Nanobody substitutions against an AtuA-like ferredoxin-fold protein

The target is an AtuA-like ferredoxin-fold domain-containing protein from Pseudomonadota.

Target sequence: MNPPLIAIPLYRLAHSRSGDKGDISNLSLIAWDPECYEALAAQVTEARVAAWFAYRNPRRVTRYTLPTLHAMNFVLEGVLDGGVNDALNLDTHGKSLSFRLLDMTVEVSPALAGRLPDIPGDRPAAA

Starting nanobody, numbered sequentially along the chain: QVQLQESGGGLVQPGGSLRLSCAASGFTVIDNTMYWVRQAPEKGLEWVSTIWPYSGRTYYKESVKGRFTVSRDNAKNTLYLQMNSLKPEDAAQYYCATIDGNASYGYEYYRGQGTQVTVSS

This is the structural model for those sequences.
């Protein structure tokens, strides 16, 4: 019997941090371990991230990977209101774009999900 | 300027121990994911361990789990790798590393010059 895949949010598999320069947001996505990285690399594509942030009208979304460190980075051009001010970059829940990214879901085996933490203990405080 | 400086390598016998240090400047270790990686001659870079920001949860390559312990001293802004029960296959140049996402360029990978660990045959 192969149990069905289950959808879990990215914060179960990784952490994310945002950085800003002009109207560009940089979102890191750093996986818990190699198996988490494989799931994220396969499923958190440029196209999915572009769709996820469509409400910010990005000009371009580019994904960069660093497989040895189980990490990737997304550069979202044109998603900030032209400034350094964090207040204008919050989503509808008052969270940074990195927190919004972490609410995406991926499908994983129950075995993987069962060994992941339930709580995103490494989420940074609001900037 | 982000800088990382590894130290504490040396020659040990199989079964011996070493403690590597990684002094960091230009950023804070507690705020960033920190890695230990290693490279043996004619081999690619190999992941060894990770310590997450804040909570300090750690992860290890399976072959070193139970023998190596990563830790940090946040007051000294320093990362450590305690290596016990060393084996000949652990011989390598060891690096600490971190990643900083830069909105203009995607990401920047930082590591030091490394420190050599040699396990006598």
């Amino acid at each position: 019997m192969n149990p069905p895949l289950i959808a879990i949010p990215l914060y179960r598999l990784a952490h994310s941090r945002s950085g800003d320069k002009g109207d560009i947001s940089n979102l890191s996505l750093i996986a818990w371990d190699p198996e988490c990285y494989e799931a994220l690399a396969a499923q958190v594509t440029e196209a999915r991230v572009a769709a996820w942030f469509a409400y910010r009208n990005p000009r371009r979304v580019t994904r960069y990977t660093l497989p040895t460190l189980h990490a990737m980075n997304f550069v979202l051009e044109g998603v900030l209101d032209g400034g350094v001010n964090d207040a204008l970059n919050l989503d509808t829940h008052g969270k940074s774009l990195s927190f919004r990214l972490l609410d995406m879901t991926v499908e994983v085996s129950p075995a993987l999900a069962g060994r992941l933490p339930d709580i995103p203990g490494d989420r940074p405080a609001a900037a | 300027q982000v800088q990382l400086q590894e130290s504490g390598g040396g020659l040990v016998q199989p079964g011996g121990s070493l403690r590597l240090s990684c002094a960091a400047s230009g950023f804070t270790v507690i705020d960033n994911t920190m890695y230990w990686v290693r490279q043996a001659p004619e081999k690619g870079l190999e992941w060894v361990s990770t310590i997450w920001p804040y909570s300090g949860r750690t992860y290890y390559k399976e072959s070193v789990k139970g023998r190596f312990t990563v830790s940090r001293d946040n007051a000294k802004n320093t990362l450590y790798l305690q290596m016990n029960s060393l084996k000949p296959e652990d011989a390598a140049q060891y690096y600490c590393a971190t990643i900083d996402g830069n909105a203009s360029y995607g990401y920047e990978y930082y590591r030091g010059q490394g420190t050599q660990v040699t396990v006598s045959s």

Every binding outcome here is a prediction drawn from a modeled interface, with neither structures nor affinities measured.

The first step makes Tyr54Gly in CDR2, and predicted binding is unchanged. Tyr54 rests against target Pro124, while glycine makes no lasting contact. The ring's contribution therefore seems small, and the starting design remains the baseline.

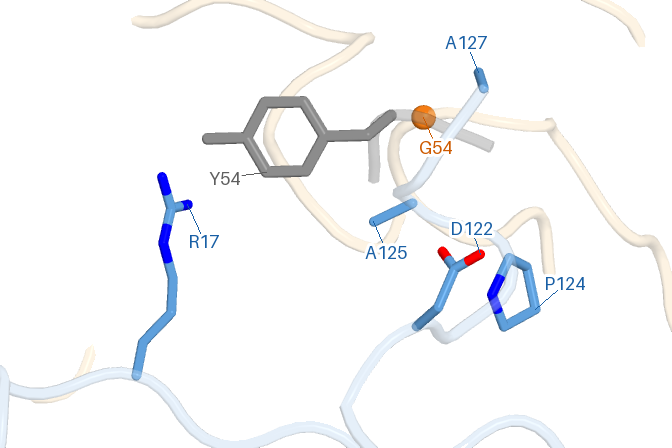
Tyr54Gly near target Arg17, Asp122 and Pro124, with the old side chain in gray, the new residue in orange and target residues in blue. The close-ups each come from a single predicted structure, whose polar contacts are dashed; only those that persist from model to model count as bonds in the text.

Step 2 combines Tyr35Ile in CDR1 with Arg57Met in CDR2, and computed binding goes down sharply. Ile35 still touches target Leu69 but cannot make tyrosine's hydrogen bond to its backbone. Met57 lies against target Trp32 and gives up arginine's salt bridge to target Asp122. Binder Tyr107 also loses a hydrogen bond to the backbone of target Thr65. Either substitution could be responsible, and neither is kept.

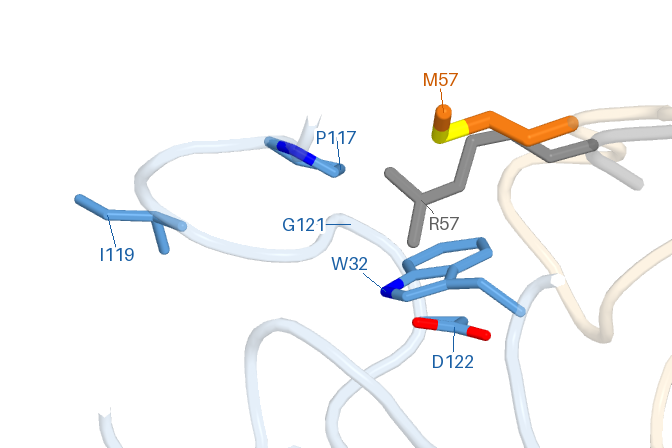
Arg57Met with target Trp32, Pro117 and Asp122.

Tyr54Leu, in step 3, is predicted to be harmless. The contact with target Pro124 disappears, and leucine only grazes target Asp122. As with glycine, removing the ring makes little difference, and the baseline stays as it is.

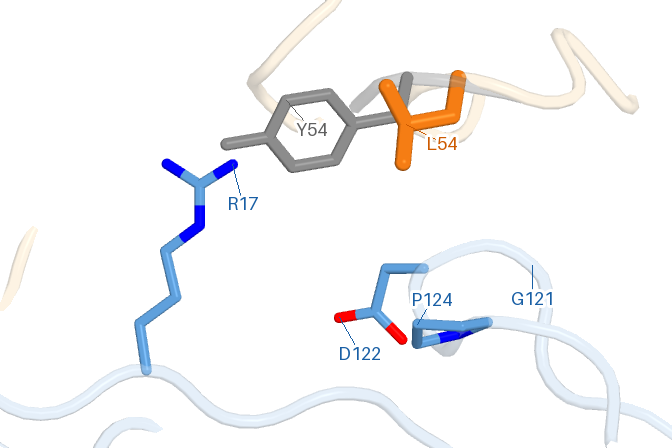
Tyr54Leu beside target Arg17, Asp122 and Pro124.

Step 4 introduces Asn102Tyr in CDR3, and predicted affinity increases. Asparagine hardly reaches target Asn26 and Val75, whereas tyrosine settles against target Gly19. A glycine leaves the strand backbone exposed, which may give the flat ring a good surface to cover. The gain comes although binder Ala103 leaves target Ile24, and binder Ser104 and Tyr107 lose their respective hydrogen bonds to target Lys21 and Thr65. Tyr102 joins the baseline.

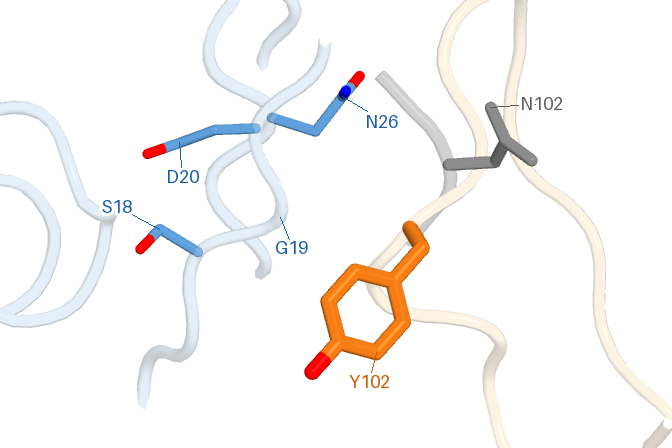
Asn102Tyr with target Ser18, Gly19 and Asn26.

In step 5, Tyr54Leu and Tyr59Ile are made together in CDR2, and the pair outperforms the baseline in silico. Tyr54 here lies against target Arg123 and Pro124, while leucine only brushes Arg123. Tyr59 contacts target Trp32 and Asp33, and isoleucine keeps only Asp33. Elsewhere, binder Tyr105 gains contact with target Val75. These contacts do not readily explain the improvement, and this step alone cannot assign it to one substitution. Both are carried forward.

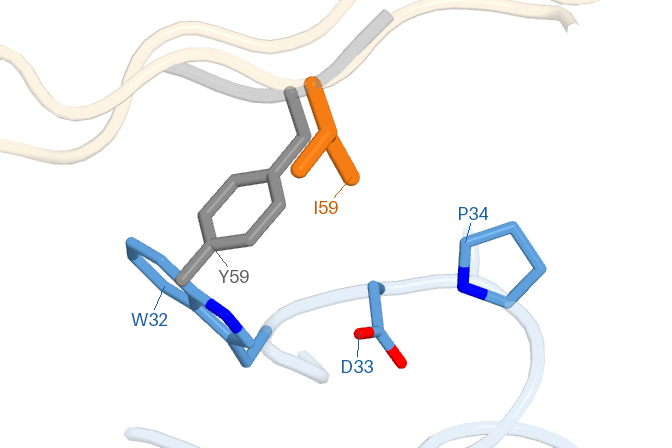
Tyr59Ile next to target Trp32, Asp33 and Pro34.

Step 6 applies Ile59Tyr with Leu54 still in place, and predicted binding is reduced. Tyrosine regains target Trp32 alongside Asp33, but binder Trp47 loses contact with target Thr68, and binder Gly101 loses a backbone hydrogen bond to target Gly19. The comparison isolates position 59 and supports a benefit from isoleucine, perhaps because the larger ring shifts how the rest of the nanobody sits. Ile59 stays.

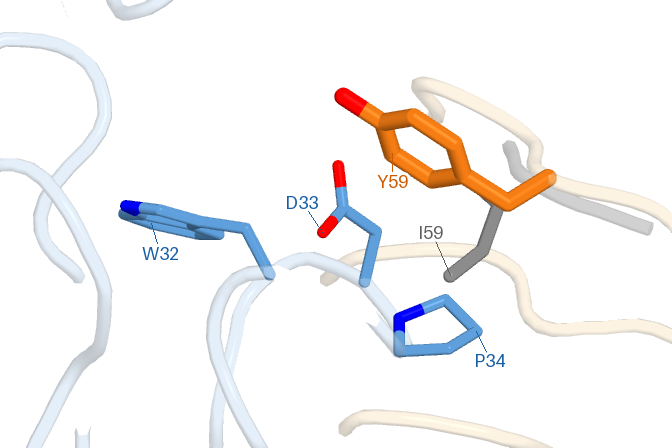
Ile59Tyr with target Trp32, Asp33 and Pro34.

With Ile59Leu in step 7, computed binding holds level. Leucine touches target Asp33 as isoleucine does, suggesting that either aliphatic shape fits. Binder Asp100 gains contact with target Arg17, while the bond from binder Gly101 to target Gly19 is lost again, so losing that bond need not carry a net cost. The baseline keeps Ile59.

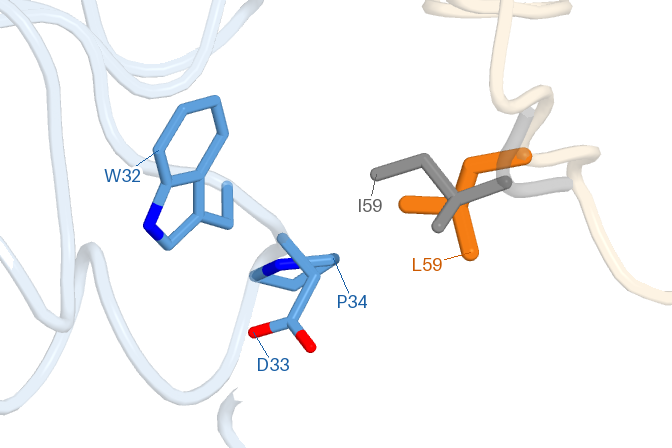
Ile59Leu alongside target Trp32, Asp33 and Pro34.

Step 8 pairs Trp52Tyr in CDR2 with Tyr109Trp in CDR3, a combination predicted to be harmful. Trp52 spans target Ala14, His15, Ala31, Trp32 and Asp122. Tyrosine loses Ala14 and Asp122 but hydrogen bonds to the backbones of Ala31 and Trp32. Trp109 adds target Leu66 to the existing Leu69 contact. Binder Pro53 also meets target His15 and binder Arg57 bonds to the target Trp32 backbone, while binder Tyr105 leaves target Val75. The new hydrogen bonds may fail to replace the broad packing of Trp52, although the two substitutions are not separated here. Both are dropped.

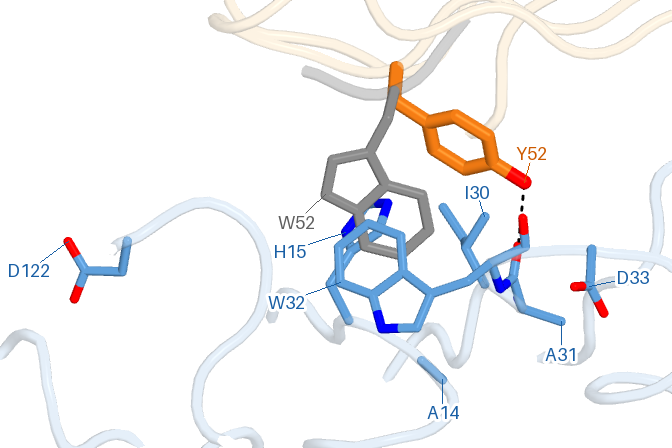
Trp52Tyr among target Ala14, His15, Ala31, Trp32 and Asp122.

Step 9 makes Tyr35Ile alone, and predicted affinity decreases greatly. Contact with target Leu69 survives, but the hydrogen bond to its backbone does not. The shorter, nonpolar side chain probably leaves that backbone group without a partner. This substitution could account for much of the loss in step 2, though the effect of Arg57Met remains unknown. Tyr35 is retained.

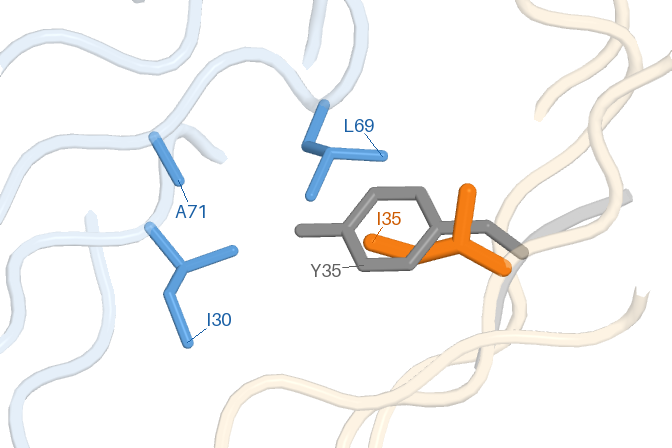
Tyr35Ile with target Ile30, Leu69 and Ala71.

Tyr35Trp, in step 10, underperforms the baseline in silico. Tryptophan preserves both the packing and the backbone hydrogen bond at target Leu69. It also reaches target Ile30, which binder Ile99 no longer touches. A hydrogen bond donor alone thus seems insufficient, and the bulkier indole may crowd a space that suits tyrosine. The substitution is not kept.

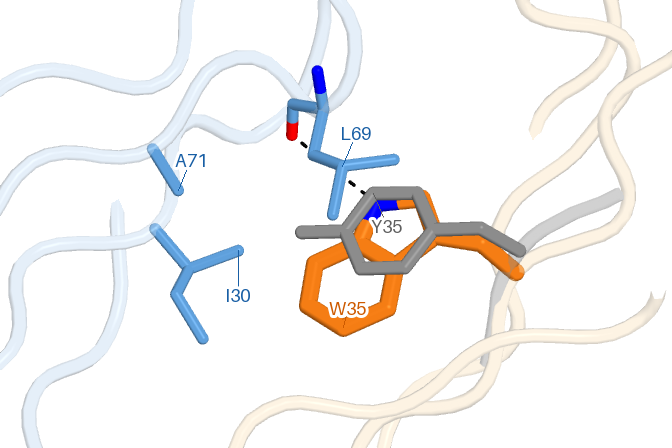
Tyr35Trp near target Ile30, Leu69 and Ala71.

In step 11 the substitution is Trp52Val, and computed binding goes down. Valine retains target Trp32 but loses Ala14, His15, Ala31 and Asp122. Binder Tyr109 picks up target Leu66, while binder Gly101 and Tyr105 lose their respective contacts with target Gly19 and Val75. A small branched side chain apparently cannot cover this wide patch, a reading that also fits step 8. Trp52 remains in the baseline.

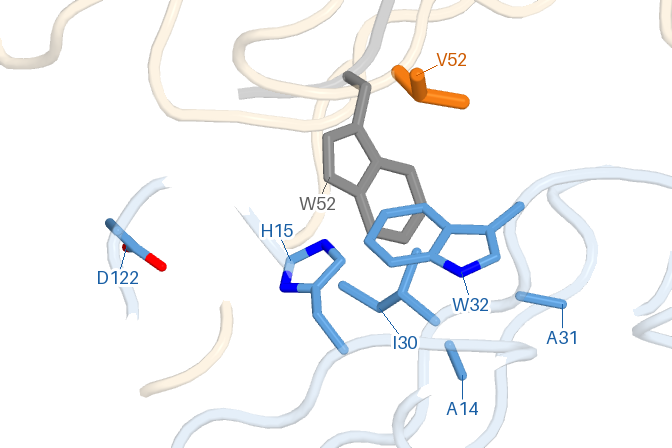
Trp52Val with target Ala14, His15, Ala31, Trp32 and Asp122.

Step 12 makes Leu54Phe, which leaves predicted binding unchanged. Leucine skims target Arg123, and phenylalanine makes similarly faint contact with target Arg17 and Asp122. Position 54 appears to care little about side chain size, and Leu54 stays.

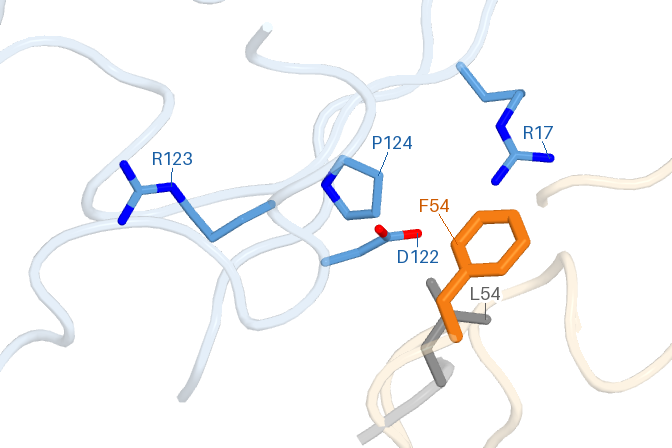
Leu54Phe near target Arg17, Asp122 and Arg123.

Tyr105Ile in CDR3, step 13, is predicted to be harmless. The side chain exchanges contact with target Val75 for contact with target Asn26, and binder Gly101 loses its backbone bond to target Gly19. One packing contact may simply stand in for the other. The baseline retains Tyr105.

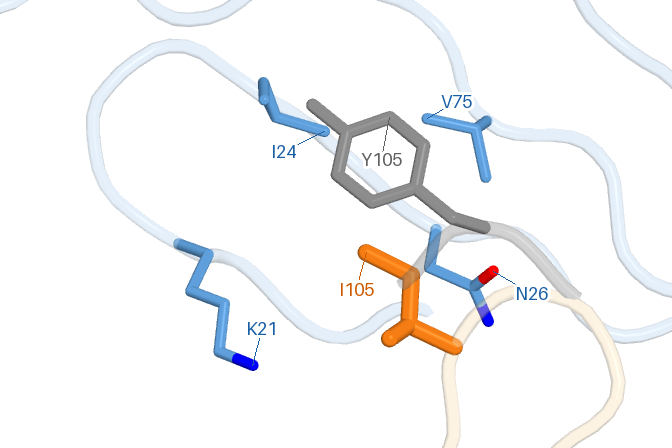
Tyr105Ile, with the old binder laid onto the new pose, beside target Lys21, Ile24, Asn26 and Val75.

Step 14 places Gly101Glu in CDR3, and predicted binding is improved. Glycine offers only its backbone hydrogen bond to target Gly19. Glutamate forms a salt bridge with target Arg17, hydrogen bonds to target His15 and Ser28, and lies along Arg17, Ser28 and Ile30, while its backbone bonds to target Asn26. The carboxylate seems well matched to this cluster of positive charge and hydrogen bond donors. Around it, binder Pro53 meets target His15, binder Tyr102 reaches target Ser18, and the backbone of binder Ala103 bonds to target Asn73. Binder Asn32 loses a hydrogen bond to target Arg17, and binder Tyr105 leaves target Val75. Glu101 enters the baseline.

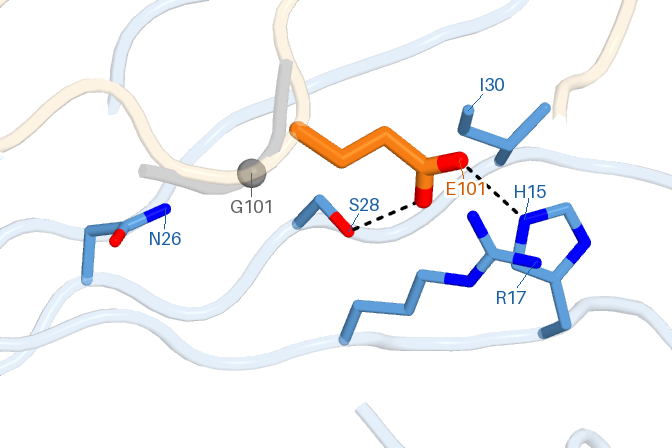
Gly101Glu among target His15, Arg17, Asn26, Ser28 and Ile30.

With Arg57Tyr in step 15, predicted affinity stays about the same. Arginine lies against target Trp32 and Pro117 and forms a salt bridge with target Asp122, while tyrosine keeps only Trp32. That salt bridge seems to add little, possibly because water competes for both charges. Arg57 is kept.

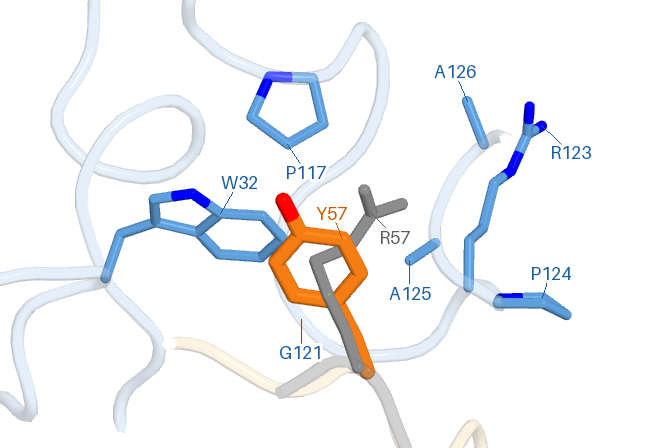
Arg57Tyr with target Trp32, Pro117 and Pro124.

The best design is the baseline set in step 14, carrying Tyr54Leu, Tyr59Ile, Gly101Glu and Asn102Tyr. It far outperforms the starting nanobody in silico, and its interface is predicted with confidence.

Final sequence: QVQLQESGGGLVQPGGSLRLSCAASGFTVIDNTMYWVRQAPEKGLEWVSTIWPLSGRTIYKESVKGRFTVSRDNAKNTLYLQMNSLKPEDAAQYYCATIDEYASYGYEYYRGQGTQVTVSS

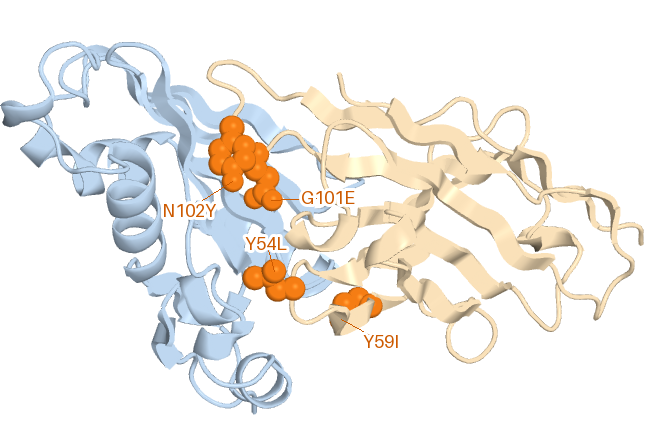
The whole final complex, with the target in pale blue, the binder in pale orange and the side chains that differ from the start as orange spheres.

Against this target, the predictions favor tyrosine at binder position 35 to hydrogen bond with the target Leu69 backbone, and tryptophan at 52 to cover target Ala14, His15, Ala31 and Trp32. In CDR3 they favor glutamate at 101, facing target His15, Arg17 and Ser28, and tyrosine at 102 over the strand around target Gly19. At binder position 59, beside target Asp33, isoleucine or leucine is preferred. The modeled interface also includes binder Leu45, Trp47, Ile99, Tyr107 and Tyr109 along the target stretch from Tyr64 to His70, though none is varied alone. Binder positions 54, 57 and 105 tolerate the single substitutions tried. The predictions argue against an aliphatic residue or a larger ring at 35, a smaller side chain at 52, and tyrosine at 59, even where such a change adds contacts.